# Mutational analysis of a minibinder against a DUF2958 protein

The target was a DUF2958 domain-containing protein from Sphingomonadaceae.

Target sequence: MIVLTPTARFALRANHINRRAAAERRQFEPDPTPVIKFFNPLGAQTWLATELADDDDAVWGLADLGFGCPEVGPWSLSELSSIRLPFGMSIEIDQNFSSGVPISVWAAWSRRTG

Starting binder: EKRKYLSERSLKKIYENTLEYIGKEGFSFAKKLKGSGMSDEDILKFAEKLYDIAKEQFEELYPEFKEQ

Structure prediction before any mutation:
């Protein structure tokens, strides 16, 4: 089960609010750094999250599913939590993840390596 | 109604990638852990067992992905 820490949740929500504020002011879309990383411990898939919607379930960011075509867009935390892997494993949070690199740079890197 | 963002096709590809990873990394991990005290044949058998278990578990979890 994926459970966000209060700190991670707050940061994801703040980024979502900032994006809405920028849109209302007709400014360029913000390019935040990823807050949290989810990954398949038995594979190549990673999800880098930057925003959390008002429903506390829809997440925005970059999904690199290992197929050479990284996707920006929403996914569901509950849907990620429902993925079952062999040996009783599931999608995990990278507890040691930290990044000062904007999500757009991650997307460019993902396309080069895919 | 709850929004679904992962397609069946994408989920199947995730499982295929996971099996490939286990096959590649399982052998490498087994070789490092066993060191020079085990034959390459025994290391390969251990890695093949991990792969077979993972494949069997996937087929139980998602029988619709099972090849005919």

All structures were computed, and every binding outcome was derived from them rather than measured.

## The N-terminal loop and helix 1

Mutant 1 combined R3N, K13R and Y21N. Binder Arg3 had grazed target Ser76 and Glu79, Lys13 lay against target Phe67, and Tyr21 against target Leu42 and Gly43. Following these mutations, predicted binding was enhanced, and this became the parent sequence. Asn3 hydrogen-bonded to target Asp55 and Asp57, and Asn21 to the Leu42 backbone, while Arg13 stayed on Phe67. Either asparagine could explain the gain.

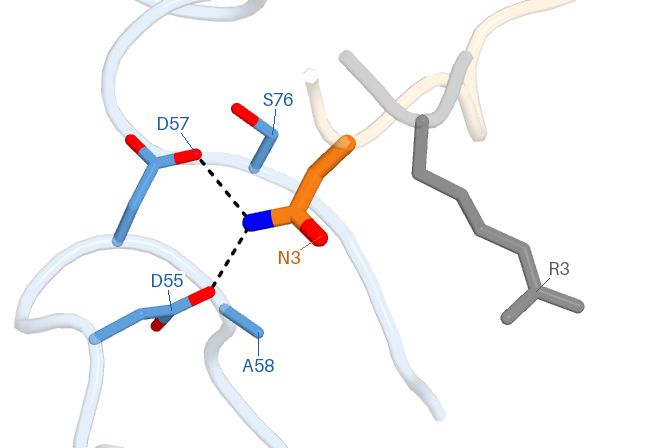
R3N beside target Asp55 and Asp57, with the old side chain gray, the new one orange and target residues blue. Each close-up shows one of several predicted models, with close polar atoms joined by dashes; some don't hold up in repeat predictions, and the text doesn't count them.

Mutant 2 paired L6N with N21L. Binder Leu6 had contacted target Glu79 and Ile83, and Asn21 the Leu42 backbone. With these introduced, computed affinity fell sharply. No reliable complex was modelled, so lost packing at position 6 and lost polarity at 21 remained only possible causes.

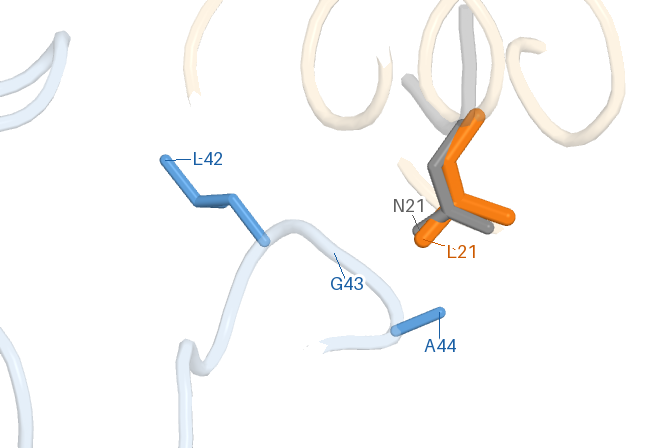
N21L beside target Leu42, Gly43 and Ala44.

Mutant 3 carried Y5N and L6D. Binder Tyr5 had rested on target Pro74, Trp75 and Ser76, and both it and Leu6 made backbone hydrogen bonds to target Glu79. Relative to the parent sequence, predicted binding was impaired. Neither new residue held a contact, and Asn3 lost its bonds, although helix 1 gained some. The small polar side chains probably failed to anchor the loop.

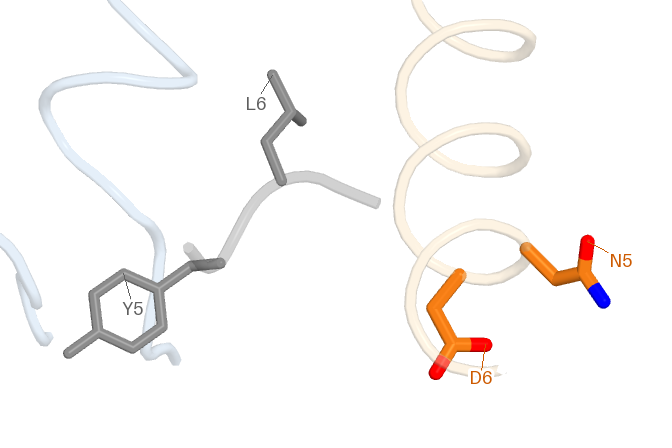
Y5N and L6D, with the old binder superimposed on the new pose.

Mutant 4 introduced R13K, at the contact with target Phe67, and F27Y, at a position with no lasting contact. It was predicted to bind much like the parent sequence. Lys13 still met Phe67 and Tyr27 stayed free, suggesting that either long basic side chain served at 13.

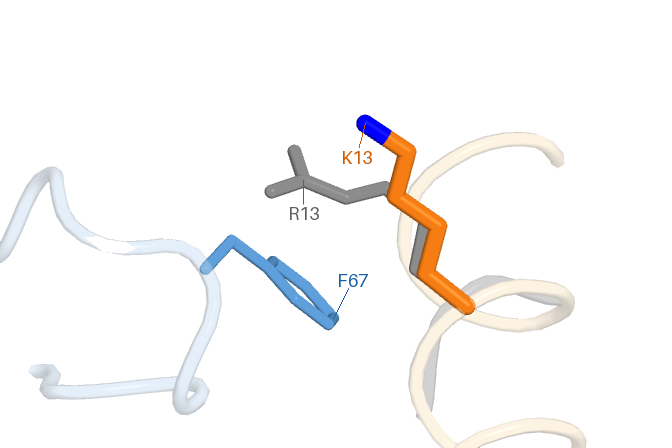
R13K beside target Phe67.

## Helix 2 and neighbouring positions

Mutant 5 combined E1S and L61M. Binder Glu1 had no stable contact, whereas Leu61 lay against target Arg84. Predicted binding moved upward, and this became the parent sequence. Ser1 remained free. Met61 kept the packing and added a backbone hydrogen bond to Arg84, while binder Tyr62 lost one. Flexible methionine may have fitted better, though its effect was not isolated.

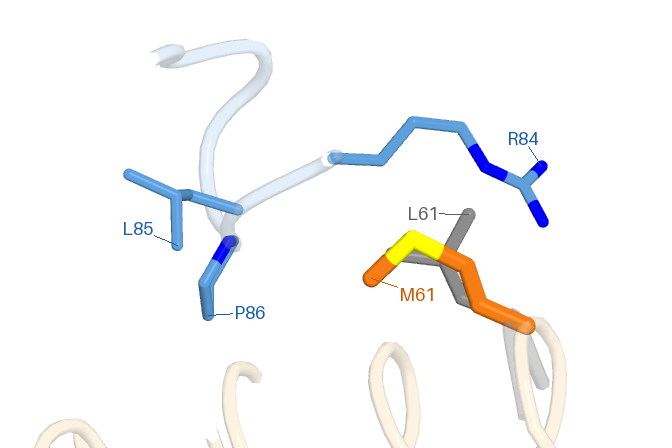
L61M beside target Arg84, Leu85 and Pro86.

Mutant 6 carried L50M and A54G. Both original residues had touched target Phe87, and Ala54 also Pro86. In the model, this binder appeared to bind just as tightly. Met50 kept its contact, Gly54 only brushed the target, and Tyr62 regained its bond to Arg84. The alanine methyl group seemed dispensable here.

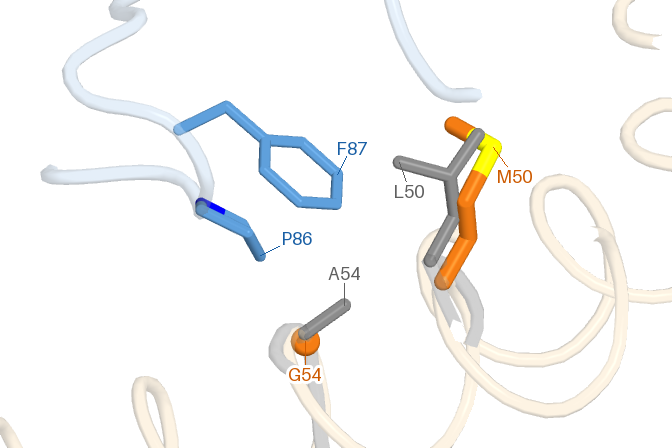
A54G and L50M beside target Pro86 and Phe87.

## Contacts across both helices and the loops

Mutant 7 introduced I14D, N21D and Y62D. Binder Ile14 had packed against target Gln45, Asn21 had bonded to Leu42, and Tyr62 had skimmed Ser82 and Arg84. Following these mutations, predicted binding was greatly reduced. No dependable pose emerged. Burying carboxylates is costly, which may have mattered most near the hydrophobic target residues around position 14.

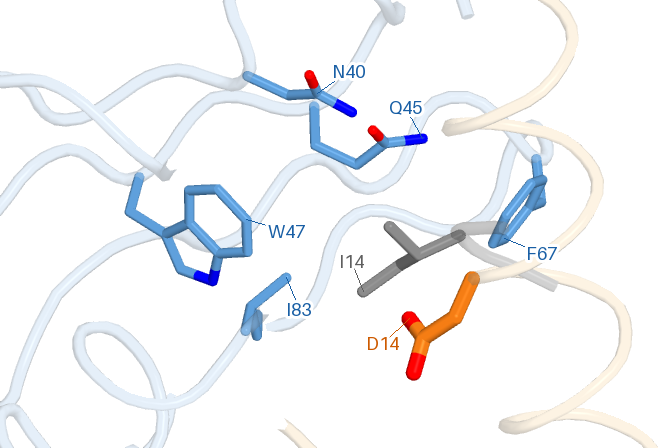
I14D superimposed on the earlier pose, near target Gln45, Trp47 and Ile83.

Mutant 8 paired Y5F, on the target's Pro74–Ser76 strand, with L50I, on target Phe87. With these introduced, computed affinity held steady. Phe5 retained the tyrosine's contacts and reached target Ala58, while Ile50 barely met Phe87. The ring at position 5 thus appeared to matter more than its hydroxyl.

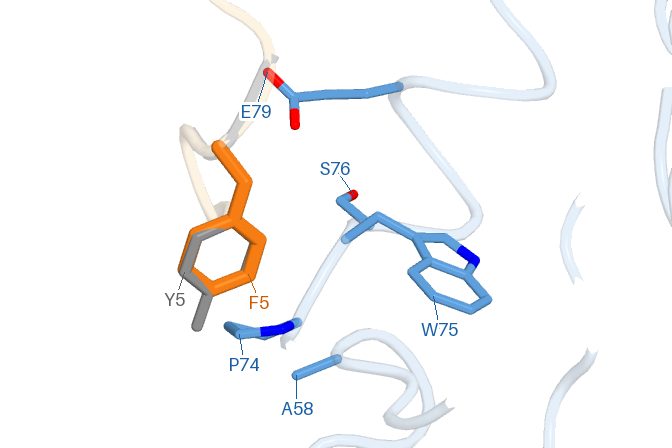
Y5F beside target Ala58, Pro74, Trp75, Ser76 and Glu79.

Mutant 9 carried N3S and A54R. Binder Asn3 had bonded to target Asp55 and Asp57, and Ala54 had sat against Pro86 and Phe87. The binder was severely impaired in predicted binding and had no credible pose. Serine may have been too short for the aspartates, or arginine too large for a site that accepted alanine and glycine.

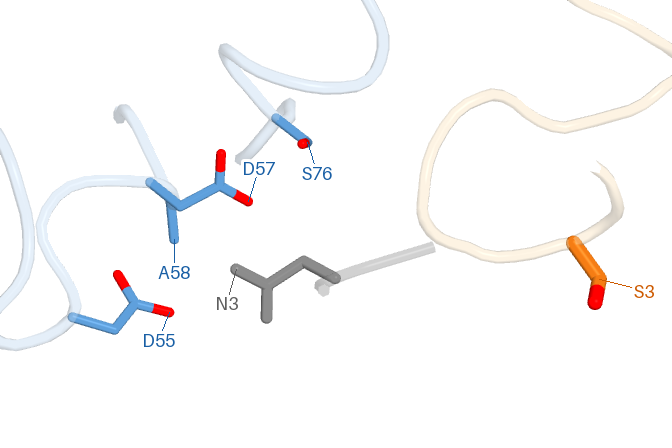
N3S superimposed on the earlier pose, near target Asp55 and Asp57.

Mutant 10 combined I53M and Q57F. Binder Ile53 had touched target Phe87, and Gln57 had hydrogen-bonded to its backbone. This mutant was predicted to bind about as well as the parent sequence. Met53 stayed on Phe87, and Phe57 spread over target Arg84, Leu85 and Pro86. The added packing may have offset the hydrogen bonds lost at 57 and 61.

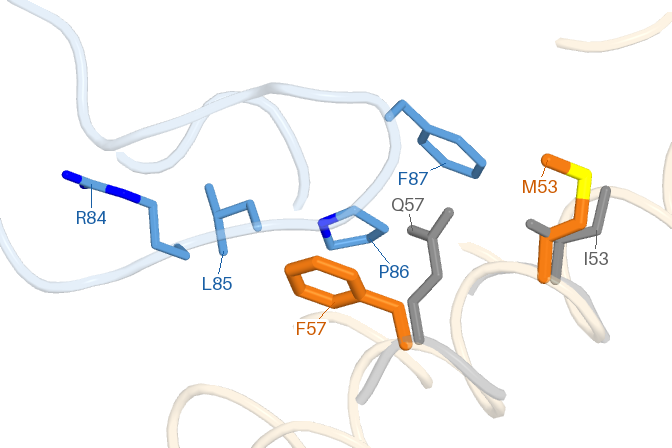
Q57F and I53M beside target Arg84, Leu85, Pro86 and Phe87.

Mutant 11 introduced Y15K and Y62F. Binder Tyr15 had hydrogen-bonded to the backbone of target Arg84, which Tyr62 touched lightly. Predicted binding moved steeply downward. Neither replacement held a contact, and Met61 lost its bond to Arg84. Lysine may have been ill suited beside that arginine and the nonpolar Ile83 and Leu85, though Y62F could also have contributed.

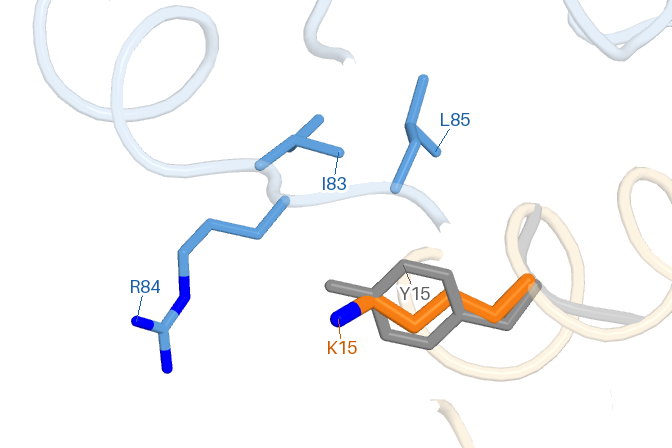
Y15K beside target Ile83, Arg84 and Leu85.

Mutant 12 paired Y5E with N17G. Binder Tyr5 had covered the Pro74–Ser76 strand, and Asn17 had hydrogen-bonded to target Ala44 and Gln45. In the model, the binder appeared to bind far less tightly. Both new residues made only glancing contact, and Asn3 again lost its bonds. Removing the ring probably loosened the loop, while glycine gave up polar contacts and may have weakened helix 1.

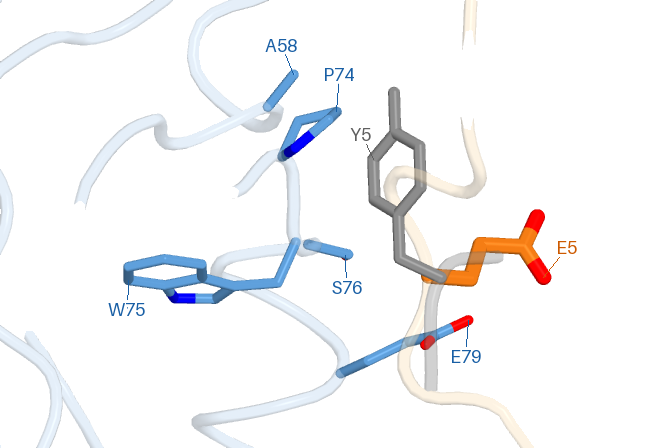
Y5E beside target Pro74, Trp75, Ser76 and Glu79.

Mutant 13 combined G37I, at a loop position with no steady contact, and L50M, against target Phe87. Following these mutations, predicted binding was essentially unaltered. Ile37 stayed free and Met50 again met Phe87, consistent with a tolerant site. Met61 lost its hydrogen bond at no evident cost.

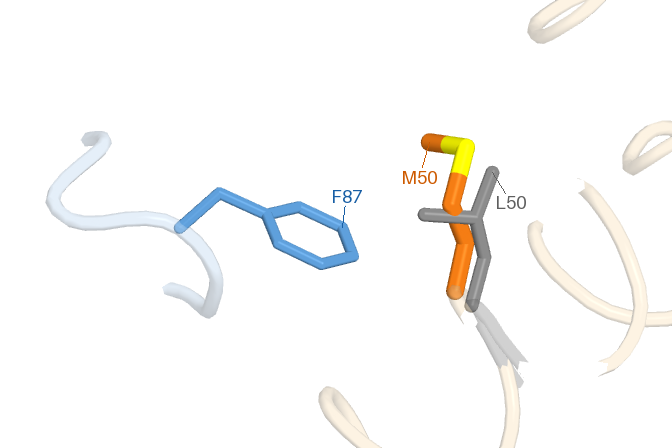
L50M beside target Phe87.

Mutant 14 carried Y15K, N21P and Y62K. Both binder tyrosines had adjoined target Arg84, and Asn21 had contacted Leu42 and Gly43. With these introduced, computed affinity fell sharply. No trustworthy pose was obtained. Proline could have distorted helix 1, and the lysines could have been repelled by Arg84.

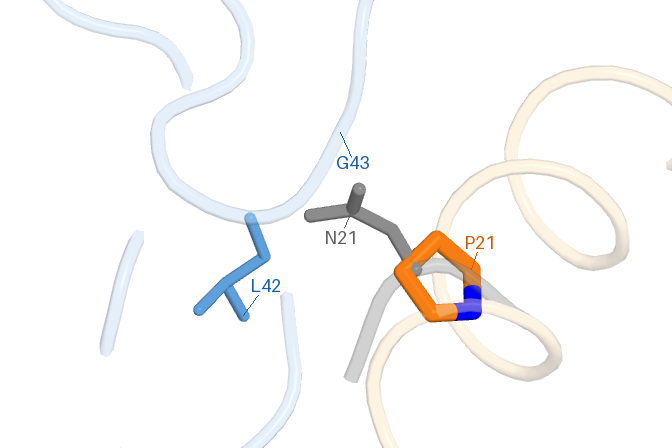
N21P beside target Leu42 and Gly43.

Mutant 15 introduced K2L, I14R and I53S. Binder Lys2 had no steady partner, Ile14 lay against target Gln45, and Ile53 against Phe87. The binder was heavily impaired in predicted binding, and its placement was uncertain. Together with I14D, this suggested that position 14 tolerated neither charge, although neither mutation was tested alone.

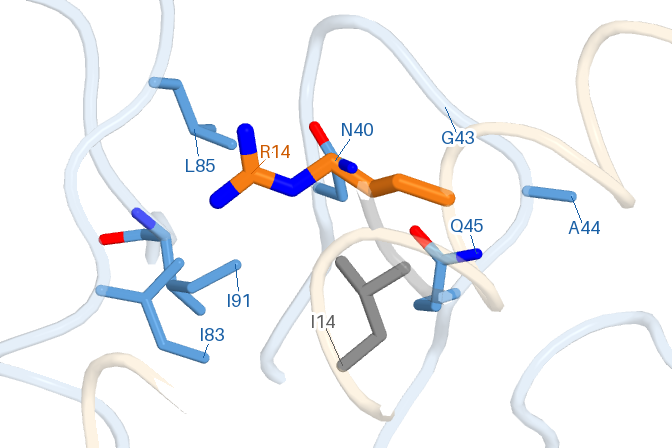
I14R superimposed on the earlier pose, near target Asn40, Gln45, Ile83 and Leu85.

## The faces toward target Leu42 and Arg84–Phe87

Mutant 16 paired N21T with F58I. Binder Asn21 had bonded to the target's Leu42 backbone, and Phe58 had rested on Pro86. This mutant was predicted to bind more tightly and became the parent sequence. Thr21 packed against Leu42 and Gly43 without the hydrogen bond, and Ile58 stayed on Pro86. Binder Thr18 and Ile22 now also reached Pro86, and Met61 reached Leu85, so the smaller residue at 58 may have let the helices settle closer.

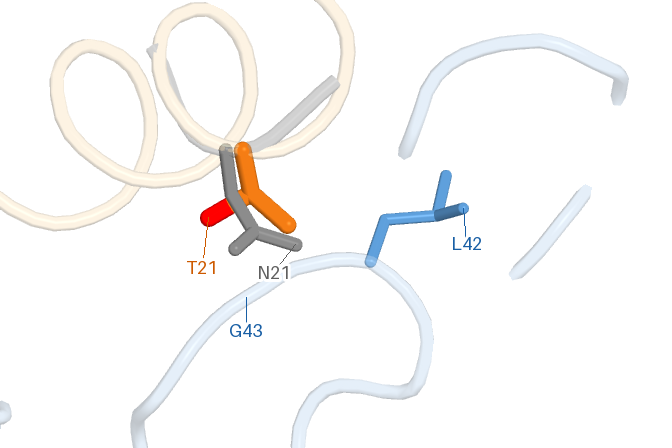
N21T beside target Leu42 and Gly43.

Mutant 17 combined Y15L, E25M and L33Y. Binder Tyr15 had bonded to the target's Arg84 backbone, whereas Glu25 and Leu33 had no lasting contacts. Predicted binding moved upward, and this became the parent sequence. Leu15 only brushed Arg84 and Leu85, and Tyr33 stayed free. Met25 packed against target Leu42, while binder Leu11 reached Ile83 and Ile22 reached Phe87. Broader hydrophobic contact probably helped. The Tyr15 hydrogen bond proved dispensable, so its loss alone was unlikely to explain the Y15K mutants.

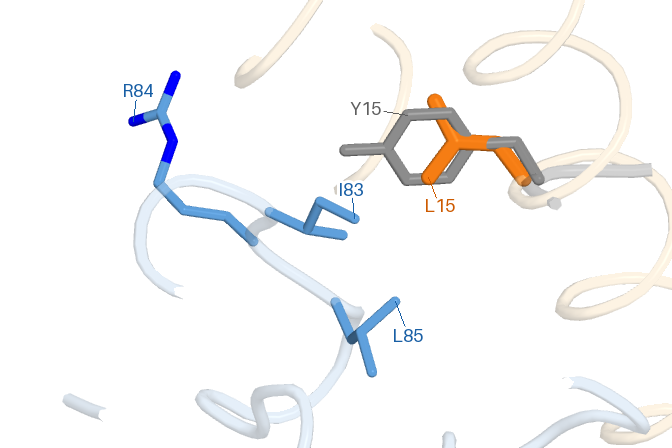
Y15L beside target Ile83, Arg84 and Leu85.

Mutant 18 carried L50R, I53L and Y62L. Binder Leu50 and Ile53 had grazed target Phe87, while Tyr62 now packed against Arg84 and bonded to its backbone. In the model, the binder appeared to bind less tightly, and the parent sequence was retained. Arg50 and Leu53 both met Phe87, but Leu62 held no contact and Met61 lost its bond to Arg84. The weakened hold on Arg84 was a plausible cause.

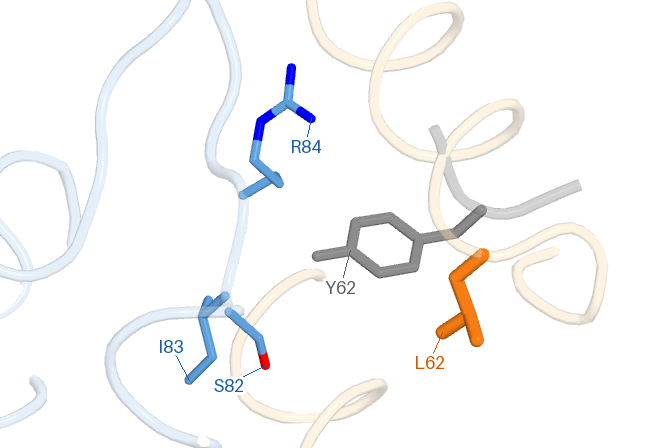
Y62L beside target Ser82, Ile83 and Arg84.

## The final interface

Mutant 17 was the best design, with a confidently modelled interface and predicted binding far above that of the starting binder. It carried E1S, R3N, K13R, Y15L, Y21T, E25M, L33Y, F58I and L61M.

Final binder: SKNKYLSERSLKRILENTLETIGKMGFSFAKKYKGSGMSDEDILKFAEKLYDIAKEQIEEMYPEFKEQ

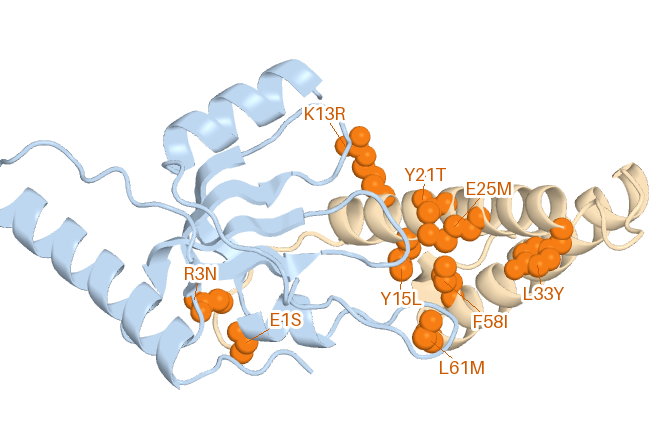
The final complex, with the target pale blue, the binder pale orange and side chains differing from the start as orange spheres.

In the binder's N-terminal loop, the predictions favored Asn3 facing target Asp55 and Asp57, an aromatic ring at 5 on Pro74–Ser76, and leucine at 6 against Glu79 and Ile83. Along helix 1, they favored Ile14 and the hydrogen-bonding Asn17 at target Gln45, with Thr18, Thr21, Ile22 and Met25 around target Leu42. At the target's Arg84–Phe87 loop, they favored a small residue at binder position 54, isoleucine at 58, methionine at 61 and tyrosine at 62. Positions 13, 50, 53 and 57 tolerated some substitution.

The predictions disfavored polar replacements at binder positions 5 and 6, charge at 14, lysine at 15, glycine at 17, leucine, aspartate or proline at 21, arginine at 54, and every replacement tried for Tyr62. Because all mutations were made in combination, these preferences remained inferences.